Student: This site on a DUF952 domain-containing protein from Cytophagia mixes aromatic rings with charged side chains across helices, loops and strands. How can an antibody Fv cover the greasy parts while satisfying the polar ones?

The target is: MIYHIVTPEQWAPFEYAPSYKSETFDTETFIHCSTQTQIAGVLERYYGGTANLLLMHIDESRLTSPLLYEPAPNGTELFPHVYGPINSEAIVELGWLKKEGKIL

The starting design is: VH: EVQLVQSGAEVKKPGSSVKVSCKASGGTFKNFIISWVRQAPGQGLEWMGVIVLINDVINYAQKFQGRVTITADESTSTAYMELSSLRSEDTAVYYCARRDISPGDPLVDYWGQGTLVTVSS VL: NFMLTQPHSVSESPGKTVTISCTRSSGNIGSIFVQWYQQRPGSAPTTVIYENLKRPSGVPDRFSGSIDSSSNSASLTISGLKTEDEADYYCQSMDVSSRSEVFGGGTKLTVL

Tutor: We can compare variants, each against the best so far, our baseline. All structures and binding outcomes here are computed, not measured. Numbering runs sequentially along each chain, not by an antibody scheme.

Student: Is heavy arginine 99 to glycine a predicted improvement or a regression?

Tutor: A regression. The arginine forms a salt bridge with target Glu15 and a hydrogen bond with target Tyr16. Glycine has no side chain to do either, which may explain the loss, though this design yields no reliable pose.

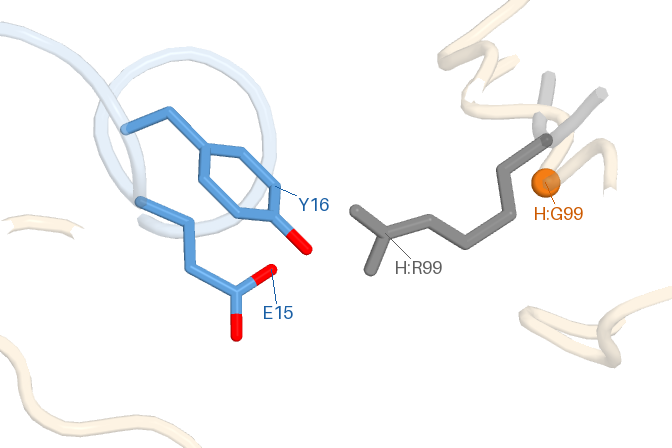
Heavy arginine 99 (gray) to glycine (orange), with target Glu15 and Tyr16 (blue). Here and below, any dashes link polar atoms that lie close in one sampled model; the text counts only contacts that most of the models share.

Student: Is predicted binding lower or higher after heavy isoleucine 33 to tryptophan?

Tutor: Much lower. Isoleucine rests against target Ala12 and Tyr16. The bulky indole probably crowds that spot, but its placement is too uncertain to tell.

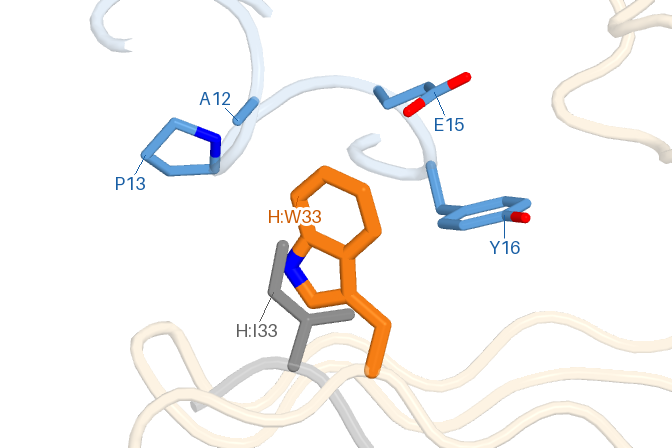
Heavy isoleucine 33 to tryptophan, with target Ala12, Pro13, Glu15 and Tyr16.

Student: Suppose we swap light serine 31 to leucine. Is binding predicted to drop?

Tutor: No, it's predicted to rise, making this the baseline. Leucine keeps the contact with target Glu93 and the backbone hydrogen bond to target Leu94. It also reaches target His57 and bonds backbone to backbone with target Gly95.

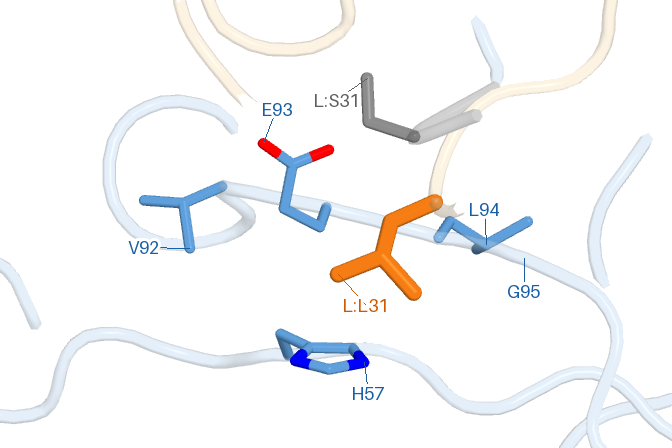
Light serine 31 to leucine, with target His57, Glu93, Leu94 and Gly95.

Student: Does light isoleucine 32 to tyrosine improve on that baseline or fall behind?

Tutor: Neither; it's predicted to be on par. Tyrosine trades a backbone hydrogen bond with target Leu94 for hydrogen bonds to target Trp11 and Glu15. Meanwhile light Val96 loses touch with target Trp11 and Ile91, so gains and losses may cancel. Isoleucine stays.

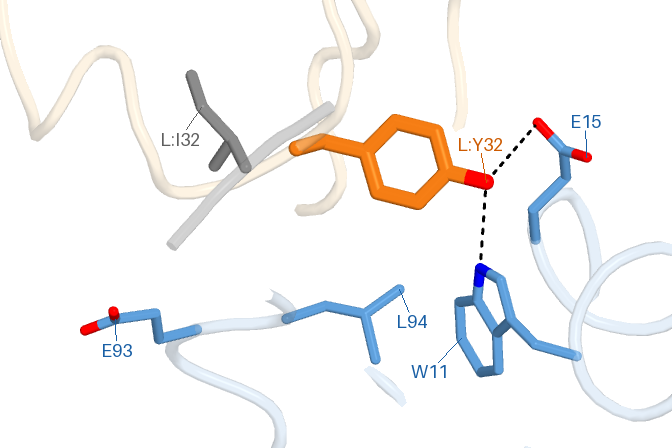
Light isoleucine 32 to tyrosine, with target Trp11, Glu15 and Leu94.

Student: Does heavy proline 103 to lysine lower or raise modelled binding?

Tutor: It raises it, and the swap is kept. The contacts don't explain why: neither residue steadily touches the target, and heavy Ile33 and heavy Arg99 lose interactions with target Tyr16.

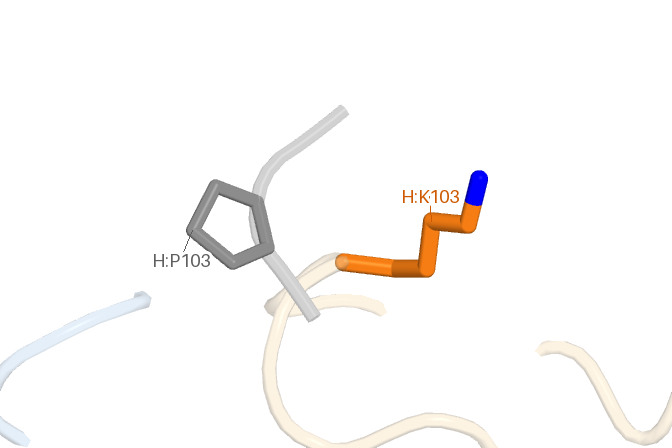
Heavy proline 103 to lysine, with the old binder laid onto the new pose.

Student: Take light glycine 27 to leucine, light valine 96 to isoleucine and light glutamate 101 to glutamine together. Is binding expected to drop?

Tutor: No, it's expected to stay level, so none is kept. Light Leu27 finds no steady partner, light Ile96 adds contact with target Leu94, and light Gln101 still hydrogen-bonds to target Tyr16 but no longer lies against it. Their separate effects are unknown.

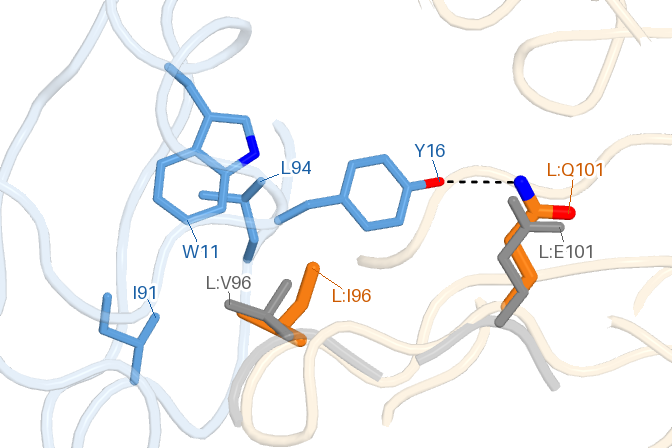
Light valine 96 to isoleucine and light glutamate 101 to glutamine, with target Trp11, Tyr16, Ile91 and Leu94.

Student: Is heavy glycine 104 to lysine a step forward or back?

Tutor: A predicted step back. Glycine only grazes target Pro8, lysine makes no lasting contact, and heavy Ile101 loses target Pro13. Perhaps this loop needs glycine's flexibility.

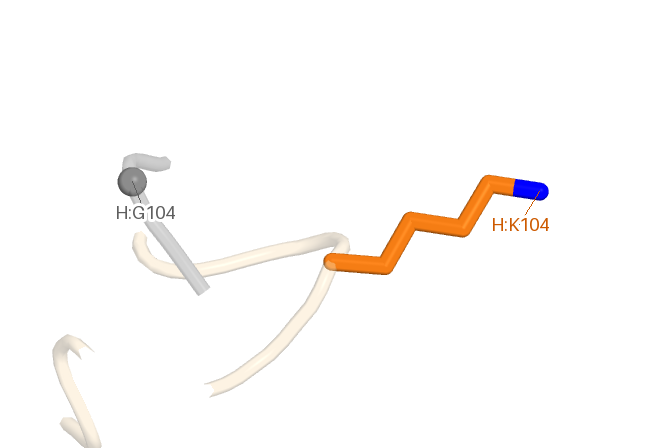
Heavy glycine 104 to lysine, with the old binder superimposed on the new pose.

Student: Is computed binding lower or higher after light arginine 99 to lysine?

Tutor: Far lower. In the baseline, arginine lies along target Tyr16, Ala17 and Pro18, hydrogen-bonds to target Ser88 and pairs with target Glu89. Lysine retains only target Tyr16 and Ala17. Charge alone apparently cannot replace the reach and hydrogen bonding of the guanidinium group.

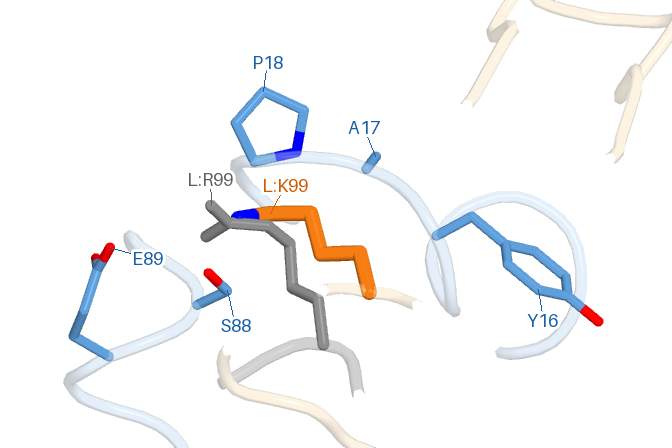
Light arginine 99 to lysine, with target Tyr16, Ala17, Pro18, Ser88 and Glu89.

Student: Assume we swap light leucine 31 to serine. Is binding predicted to fall?

Tutor: No, it's predicted to rise, and serine rejoins the baseline. Contact with target His57 goes, the backbone bond to target Leu94 stays, and light Ser97 gains a backbone hydrogen bond to target Ser88. The opposite swap is also favored, before heavy Lys103 is present, so neither side chain is consistently preferable. The contacts don't settle why.

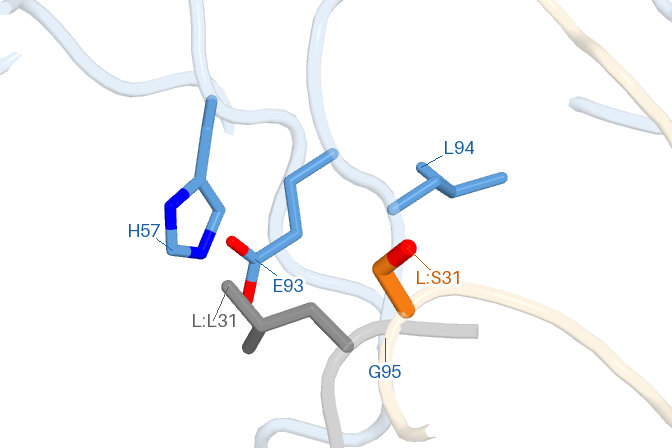
Light leucine 31 to serine, with target His57, Glu93, Leu94 and Gly95.

Student: Do light lysine 54 to glycine, light serine 97 to proline and light serine 98 to leucine add up to an improvement or a regression?

Tutor: A predicted regression. Glycine removes a like charge near target Lys99, but proline loses serine's hydrogen bond to the backbone of target Ile91. Light position 98 has no steady contact either way. Light Arg99 also loses its polar links to target Ser88 and Glu89. No single swap can be blamed.

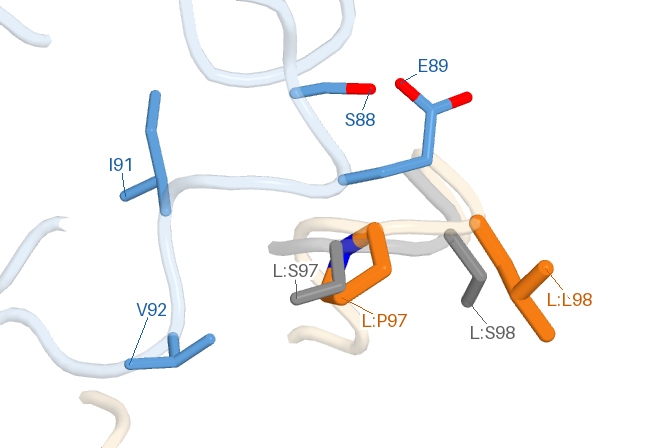
Light serine 97 to proline and light serine 98 to leucine, with target Ser88, Glu89 and Ile91.

Student: Is binding weaker or stronger with light glutamate 101 to arginine?

Tutor: It's predicted to be far weaker. Both residues touch and hydrogen-bond to target Tyr16, but light Arg99 loses its salt bridge to target Glu89. Another positive charge may unsettle the loop, though the contacts hardly explain so large a fall.

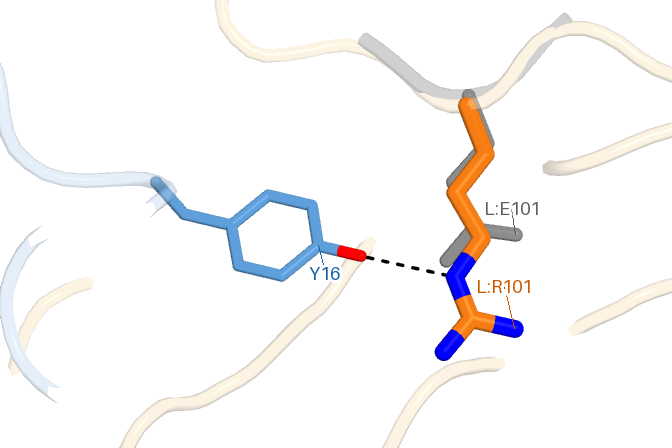
Light glutamate 101 to arginine, with target Tyr16.

Student: Suppose we combine light isoleucine 32 to tyrosine, light leucine 53 to aspartate and light valine 96 to leucine. Is a drop predicted?

Tutor: No, a rise, and all three enter the baseline. Where isoleucine only brushes target Leu94, light Tyr32 leans on it and hydrogen-bonds to target Trp11 and Glu15. Light Asp53 gives a previously idle position a salt bridge with target Lys99. Light Leu96 meets target Glu93 instead of target Trp11 and Ile91. Tyrosine alone is neutral on an earlier baseline, so the credit belongs to the combination.

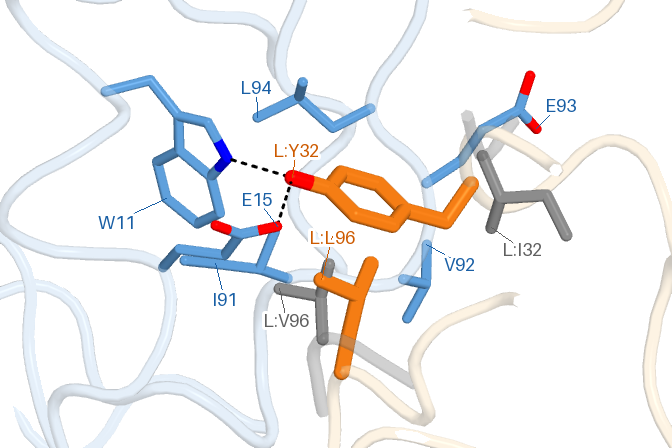
Light valine 96 to leucine and light isoleucine 32 to tyrosine, with target Trp11, Glu15, Ile91, Glu93 and Leu94.

Student: Is light glutamate 51 to aspartate a gain or a loss?

Tutor: Neither; predicted binding is comparable, and glutamate stays. Both acids touch target Trp96. Aspartate adds a salt bridge to target Lys99, but the positive light Lys54 now sits near that lysine too, possibly offsetting the benefit.

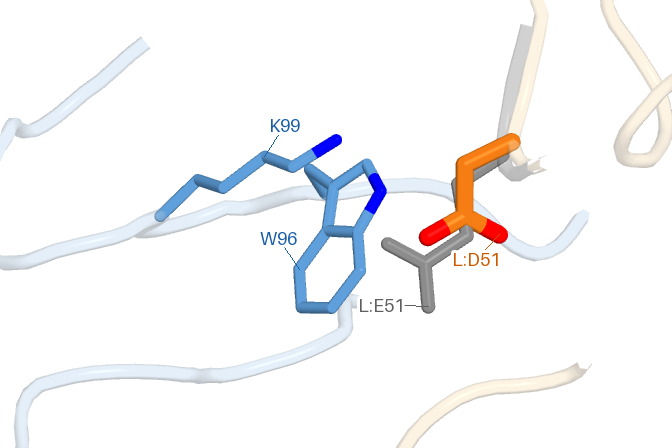
Light glutamate 51 to aspartate, with target Trp96 and Lys99.

Student: Is modelled binding lower or higher after light phenylalanine 33 to tyrosine?

Tutor: Lower. Phenylalanine nestles against target Leu54, Gly95 and Trp96, while tyrosine keeps only the tryptophan. Its hydroxyl probably suits this largely nonpolar patch poorly.

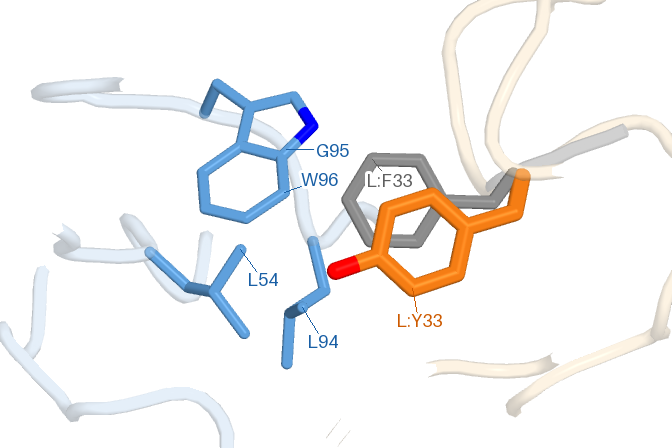
Light phenylalanine 33 to tyrosine, with target Leu54, Gly95 and Trp96.

Student: With light arginine 99 to leucine, is binding predicted to drop?

Tutor: Yes, it's predicted to drop. Leucine still touches target Tyr16 and Ala17 but loses target Pro18 and Ser88. As with lysine, the likely shortfall is in reach and hydrogen bonding.

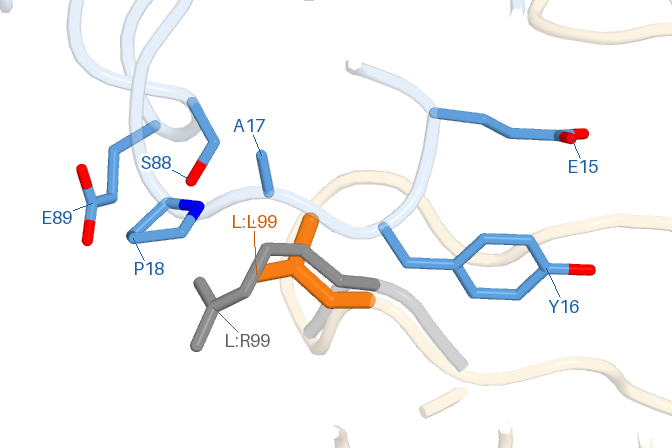
Light arginine 99 to leucine, with target Tyr16, Ala17, Pro18 and Ser88.

Student: Which design ranks highest overall?

Tutor: The one that differs from the start by heavy Lys103 and light Tyr32, Asp53 and Leu96. Its predicted binding is far better than the starting design's, and its interface is confidently modelled.

Its sequence is: VH: EVQLVQSGAEVKKPGSSVKVSCKASGGTFKNFIISWVRQAPGQGLEWMGVIVLINDVINYAQKFQGRVTITADESTSTAYMELSSLRSEDTAVYYCARRDISKGDPLVDYWGQGTLVTVSS VL: NFMLTQPHSVSESPGKTVTISCTRSSGNIGSYFVQWYQQRPGSAPTTVIYENDKRPSGVPDRFSGSIDSSSNSASLTISGLKTEDEADYYCQSMDLSSRSEVFGGGTKLTVL

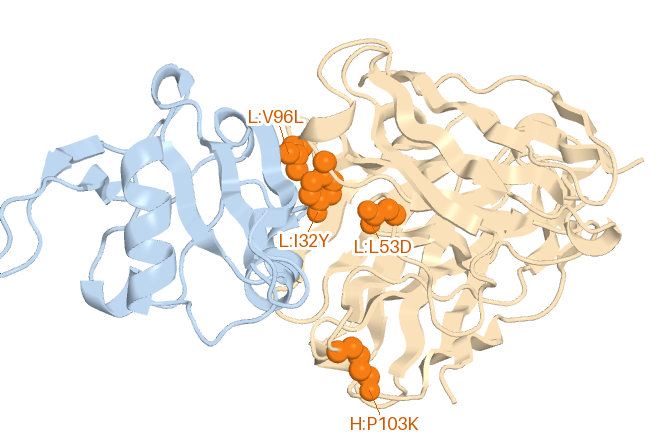
The whole final complex, with the target pale blue, the binder pale orange and side chains that differ from the start as orange spheres.

Student: So what does this target want from a binder?

Tutor: The predictions favor surrounding target Tyr16 with aliphatic side chains, including heavy Ile33, Val50, Val52 and Val57, while heavy Arg99 and light Glu101 supply hydrogen bonds. Heavy Arg99 also pairs with target Glu15, and arginine at light 99 spans from target Tyr16 to Ser88.

Along the target's strands, they favor a backbone hydrogen bond from light position 31 and a nonpolar ring at light 33. Tyrosine at light 32, aspartate at light 53 and leucine at light 96 are favored as a set, and lysine at heavy 103 for reasons that remain unclear.

They argue against replacing either arginine 99, and against tryptophan at heavy 33, a hydroxyl on light Phe33, lysine at heavy 104 or reversing the charge at light 101.